Researcher: A metal-binding cysteine marks this site on our target, bacterial peptide deformylase, which removes the formyl group from new proteins.

The target sequence is MAMLPILQYPHSRLKTVAALHEISAQTHDIINSMFETMYQSNGIGLAATQCDIHQQIIVIDLQKPDSKPLHLINPKIIELSGEQDSEEGCLSFPGVYDMVKRAMHVKVKAIDKDNNPFELEATGLLAAAIQHEIDHLNGALFIERLSILKKQRAIEKYNKLRSRNI

The starting minibinder, 68 residues long, is MRVFVELKATREEVRKLREEIGERVPMMMGDSNGNYIMIVKVPDEEAFEELKRLVKKKFPKAIVRVLQ

This is the structural model for those sequences.
């Protein structure tokens, strides 16, 4: 099936703010391609921005036994509460992990691929994943949430890994 | 072959596990309570069984399963 590219830091288009998605004949294929790309890249979440598609679409599948794949179109966080530290990586910043502060609980509204509006409440790892992917739609990687020193160290580690994989 | 691993561990324990598995863990997520999930790429079923034994020896309650 169609694999999408995954933009790699420091690609400038990772900083693009995504536009609202208008449901179309292509919506199902975009979401299917995003899921396929995520799974084949061994991911648990993916934002359309990372695939150079600058529309507000995210997909998430934690792949736990009781999890279901999620797709959220035009997601908007309407409630945030609580606090957690989440250790995160990113398909656009491979090989580097660090702790990011996230809300413990989120309520998000979105539409599905069939244009049905819905609300979703999430906690813990799923809540962190949702916040992570929505950040991508706003042009932000998780390293933007680190202190200046931790961000510099993350970039240095990433650059070392990237040069050795060439 | 993609392998799902879910375990409860300290951050340091997870770091050591990643070193033993190797550098090919492209995605992981964990929380401050020590709940971690990761996807591990292995080449074949023999490698899967070795990974499962390694993880289960250190973390008997861990979930280790092949993903489709």

Modeller: That cysteine is the target's C90, and the binder's second strand runs past it. The structures and binding outcomes here are all computed predictions, not experimental measurements.

Researcher: What does I37→L do in the binder's third strand?

Modeller: It ranks about the same, so the starting design stays. Leucine touches the same target residues as isoleucine: I44, L62, K64 and L125. This largely hydrophobic patch seems to accept either shape.

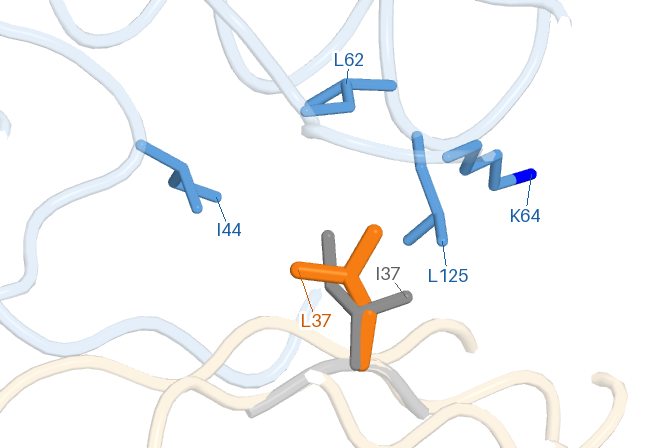
Binder I37→L beside target I44, L62, K64 and L125, with the old side chain gray, the new one orange and target residues blue. Each close-up shows one of several predicted models, with close polar atoms joined by dashes; only those that persist from model to model count as bonds in the text.

Researcher: How about R2→E, R11→Y, P26→N and M28→F together?

Modeller: That ranks far worse, and the binder cannot be placed reliably. Originally, binder R2 and P26 touch target N42, binder M28 lies against target E87 and Y97, and binder R11 forms salt bridges with target E87 and D98. Losing those bridges may hurt, but no mutation can be singled out.

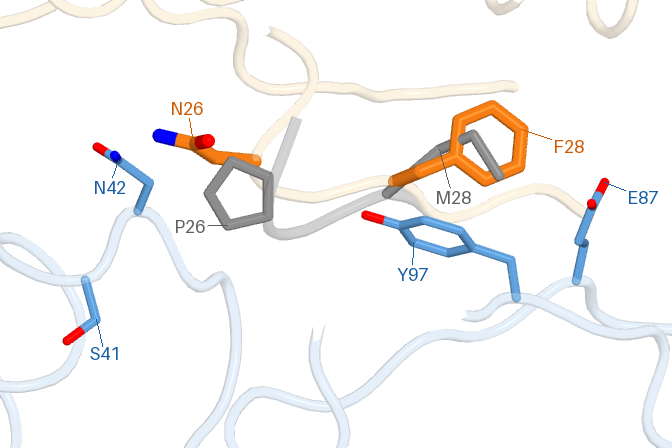
Binder M28→F and P26→N near target S41, N42, E87 and Y97.

Researcher: And R65→P, in the fourth strand?

Modeller: Predicted affinity is lower. Arginine donates a hydrogen bond to the backbone of target Q63, while proline makes no lasting contact. Proline also lacks an amide hydrogen and may distort the strand.

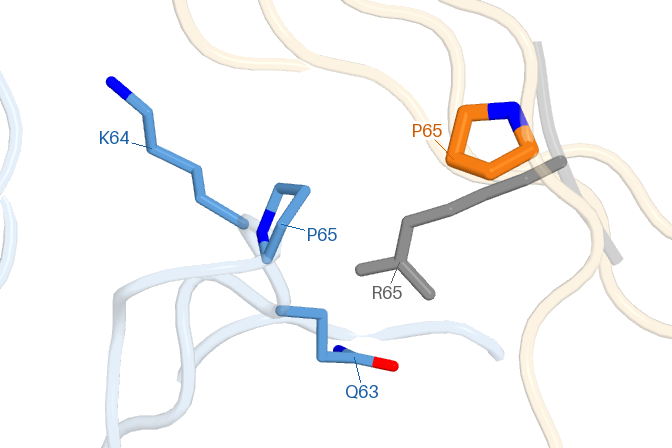
Binder R65→P beside target Q63, K64 and P65.

Researcher: What about D31→P, at the end of the second strand?

Modeller: It ranks worse. Aspartate rests against target L125, whereas proline only grazes target D85. The flanking binder residues, G30 and S32, hydrogen-bond to the target's backbone, so a rigid ring between them may be awkward.

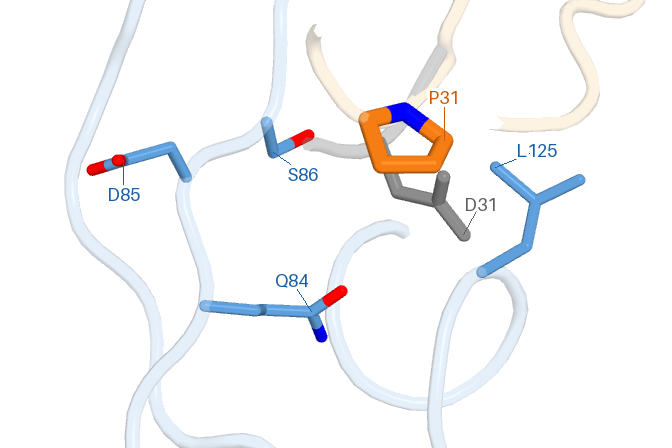
Binder D31→P with target Q84, D85, S86 and L125.

Researcher: How does R2→L fare in the first strand?

Modeller: It is predicted to destabilize the complex. Arginine touches target Y39 and N42 and hydrogen-bonds to Q63 and the Y39 backbone. Leucine, whose side chain cannot form hydrogen bonds, keeps only N42. A new salt bridge between binder E23 and target R164 apparently fails to compensate.

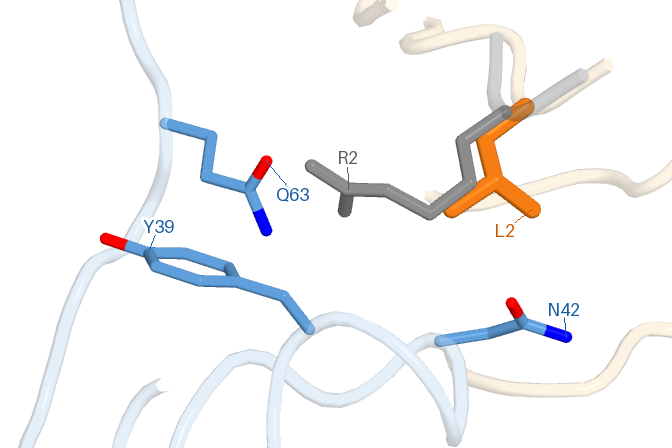
Binder R2→L near target Y39, N42 and Q63.

Researcher: And E6→R, along the same strand?

Modeller: Predicted affinity is far lower. Glutamate forms a salt bridge with target K64, and with arginine no dependable arrangement of the complex emerges. Replacing attraction with repulsion between two positive charges is the likely cause.

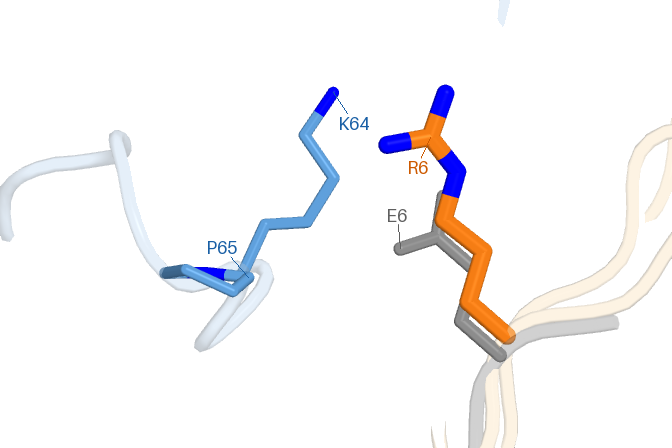
Binder E6→R beside target K64 and P65.

Researcher: Suppose one step combines S32→Q, Y36→F, I39→S and R65→W.

Modeller: The design ranks far worse, with its position on the target uncertain. Phenylalanine lacks the hydroxyl that binder Y36 offers target E87, serine shrinks the side chain facing target N42 and I44, and tryptophan replaces the arginine bonded to target Q63. Binder S32 bonds to target D85 through its backbone, so that mutation is harder to interpret. Their effects cannot be separated.

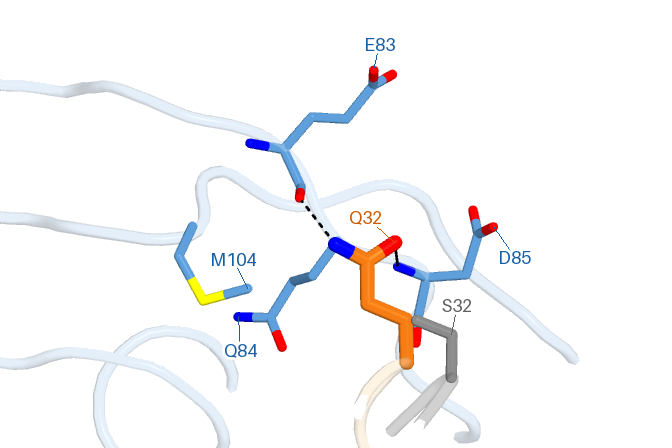
Binder S32→Q among target E83, Q84, D85 and M104.

Researcher: What happens with F4→E in the first strand?

Modeller: It ranks worse. Phenylalanine lies across target Q63 and K64, but glutamate touches only Q63. It makes no salt bridge with K64, and binder E6 loses its own. A broad ring probably suits this loop better than another negative charge.

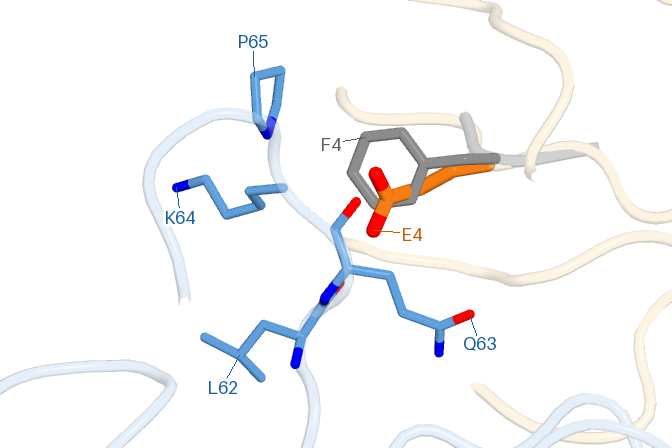
Binder F4→E against target L62, Q63, K64 and P65.

Researcher: What about F4→L with M27→I, M28→I and M29→F in the second strand?

Modeller: Together they are predicted to destabilize the complex greatly. Binder L4 loses target Q63, and binder I27 loses target I44, G89 and C90. Binder I28 gives up target E87 but gains a backbone hydrogen bond to G89, while binder F29 exchanges target L125 and A128 for H132. The lost packing may outweigh the gains, though no mutation is isolated here.

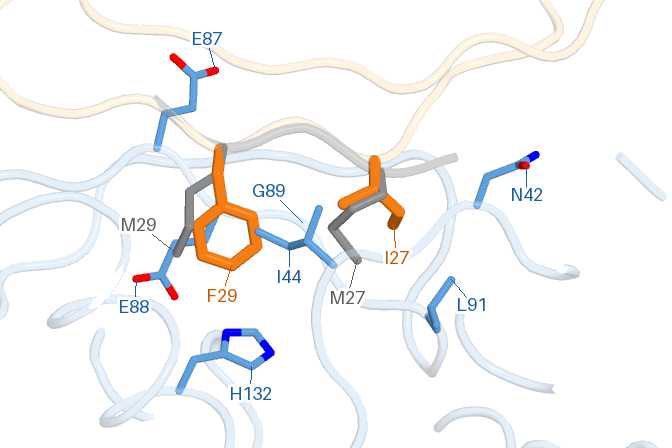
Binder M29→F and M27→I with target N42, I44, E87, E88, G89, L91 and H132.

Researcher: And V25→L, D31→K, R65→V and L67→A as a group?

Modeller: Predicted affinity is lower. Binder position 25 loses its backbone hydrogen bond to target Y97, and position 65 its bond to target Q63. Binder K31 and A67 merely brush target L125 and Q63, where their predecessors sit closely. Contacts elsewhere both appear and vanish, so the cost may be shared.

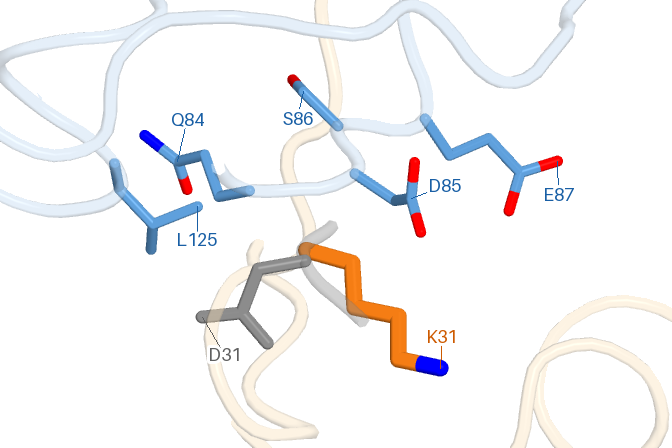
Binder D31→K near target Q84, D85, S86, E87 and L125.

Researcher: What does M27→S do alone in the second strand?

Modeller: It ranks better and becomes the best design so far. Methionine touches target G43, I44, G89, C90 and L91, while the small, polar serine keeps only G43 and I44. The contacts do not explain the gain.

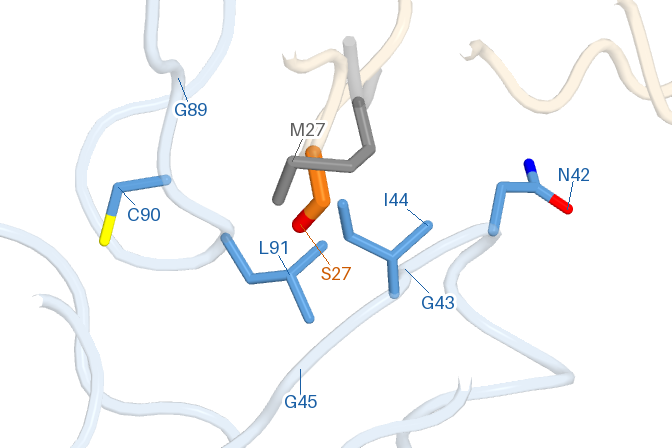
Binder M27→S with target N42, G43, I44, G45, G89, C90 and L91.

Researcher: With that serine carried forward, how does F4→L fare alone?

Modeller: It ranks worse than the best design so far. Leucine only skims the target loop from L62 to P65, where phenylalanine rests on Q63 and K64. Since glutamate also falls short, the flat aromatic surface seems to matter beyond simple hydrophobicity.

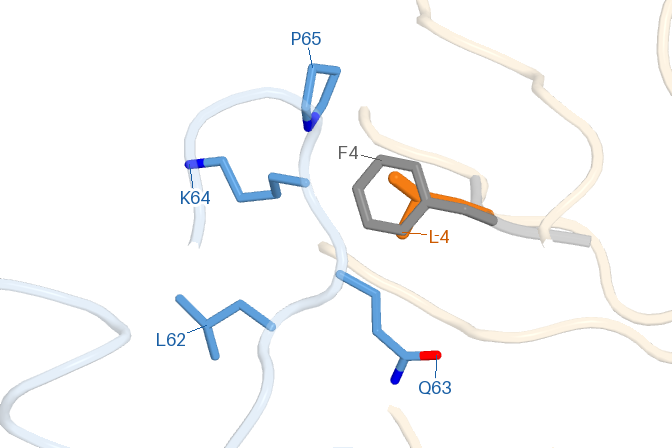
Binder F4→L beside target L62, Q63, K64 and P65.

Researcher: And I37→H in the third strand?

Modeller: Predicted affinity is far lower. Histidine keeps target L62 but loses I44, K64 and L125. Leucine is tolerated here, so the trouble is probably a polar ring on a patch that prefers aliphatic side chains.

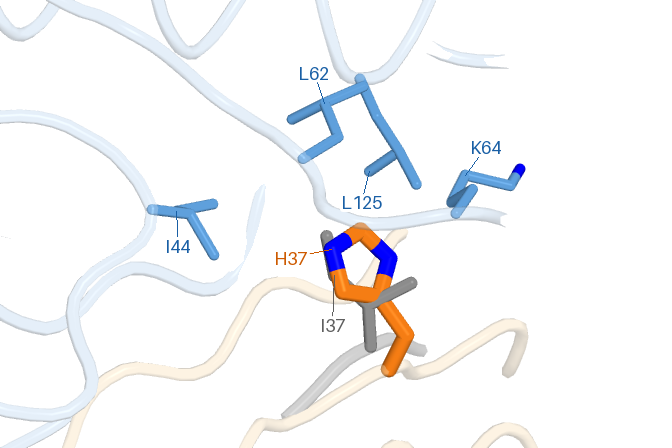
Binder I37→H among target I44, L62, K64 and L125.

Researcher: What comes of combining F4→M, E6→R, R11→L and N35→D?

Modeller: That step ranks far worse and yields no trustworthy bound structure. It removes the binder's F4 ring and the charges that pair binder E6 with target K64 and binder R11 with target E87 and D98. Binder N35 has little contact to lose. E6→R is very costly alone in the starting design and might suffice here.

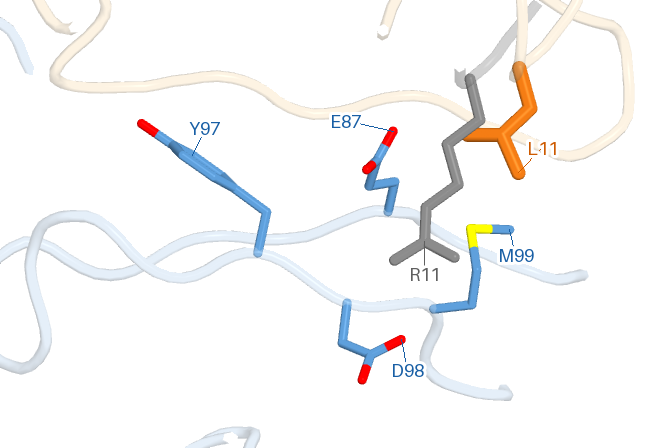
Binder R11→L near target E87, Y97, D98 and M99.

Researcher: How about E6→D?

Modeller: It is predicted to destabilize the complex. Aspartate keeps the salt bridge to target K64, while binder R18 gains one to target E87 and binder K41 loses contact with target N42. The shorter side chain may impose a less favorable geometry, but the contacts leave the cause unclear.

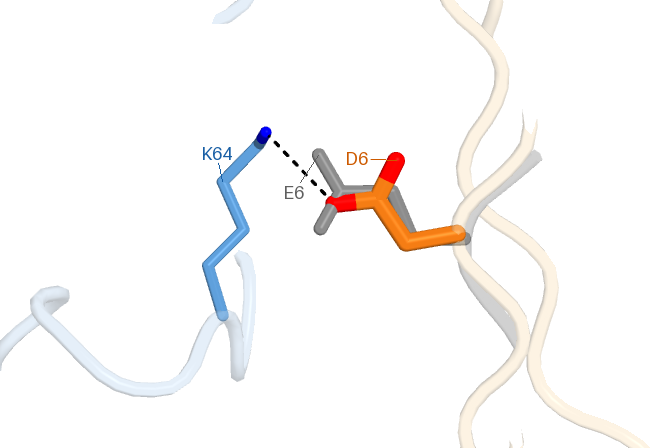
Binder E6→D beside target K64.

Researcher: And P26→K, at the start of the second strand?

Modeller: Predicted affinity is far higher, making this the best design so far. In the preceding best design, proline only grazes target Y97. Lysine lies against target N42, and binder R18 gains a salt bridge to target E87. That bridge also appears with E6→D, so it is unlikely to be the whole explanation. Removing proline's backbone constraint may help the strand settle.

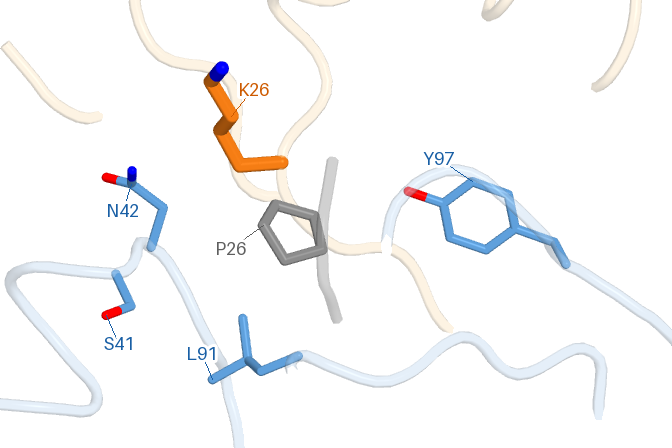
Binder P26→K with target S41, N42, L91 and Y97.

Researcher: Keeping that lysine, what do V14→A, S27→M, M29→W and K41→R do?

Modeller: They rank better and are all kept. Binder W29 retains target I44, E88, A128 and A129, trades L125 for H132, and hydrogen-bonds to the G89 backbone, presumably through its ring NH. Binder R41 hydrogen-bonds to target N42 and the Q40 backbone, where lysine scarcely reaches N42. The restored binder M27 exchanges serine's hydrogen bond to the target N42 backbone for contact with G89, C90 and L91. Binder position 14, in the first helix, makes no lasting contact either way, and binder R18 loses its bridge. The new hydrogen bonds plausibly help, but the credit belongs to the group.

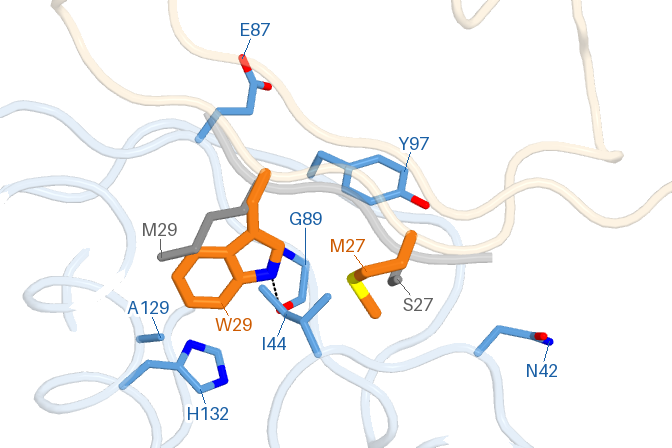
Binder M29→W and S27→M with target N42, I44, E87, G89, Y97, A129 and H132.

Researcher: Which design is best overall?

Modeller: That one, which ranks far better than the start and has a confidently predicted interface. It carries V14→A, P26→K, M29→W and K41→R, with position 27 back to methionine.

Its sequence is MRVFVELKATREEARKLREEIGERVKMMWGDSNGNYIMIVRVPDEEAFEELKRLVKKKFPKAIVRVLQ

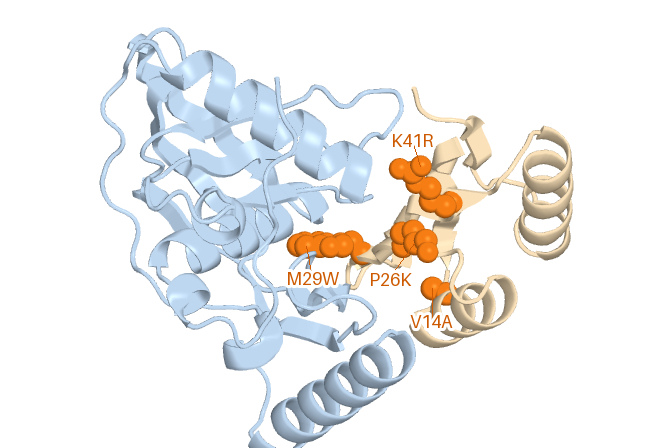
The whole final complex, with the target pale blue, the binder pale orange and side chains that differ from the start as orange spheres.

Researcher: So what does this target want from a binder?

Modeller: The predictions favor a binder whose G30 and S32 pair with the target backbone at E87 and D85, with lysine in place of proline at binder position 26. Around the target's K64 loop, they favor an aromatic ring at binder position 4, glutamate at 6, and isoleucine or leucine at 37. Hydrogen-bonding arginines suit binder positions 2 and 65. Binder R11 facing the target's acidic residues, W29 near target H132 and R41 near target N42 belong to the best design, though their support comes only from combined mutations. Binder position 27 can take serine or methionine, perhaps depending on its neighbors. The predictions argue against proline at binder positions 31 and 65, a shortened or charge-reversed side chain at 6, losing the ring at 4, and a polar ring at 37.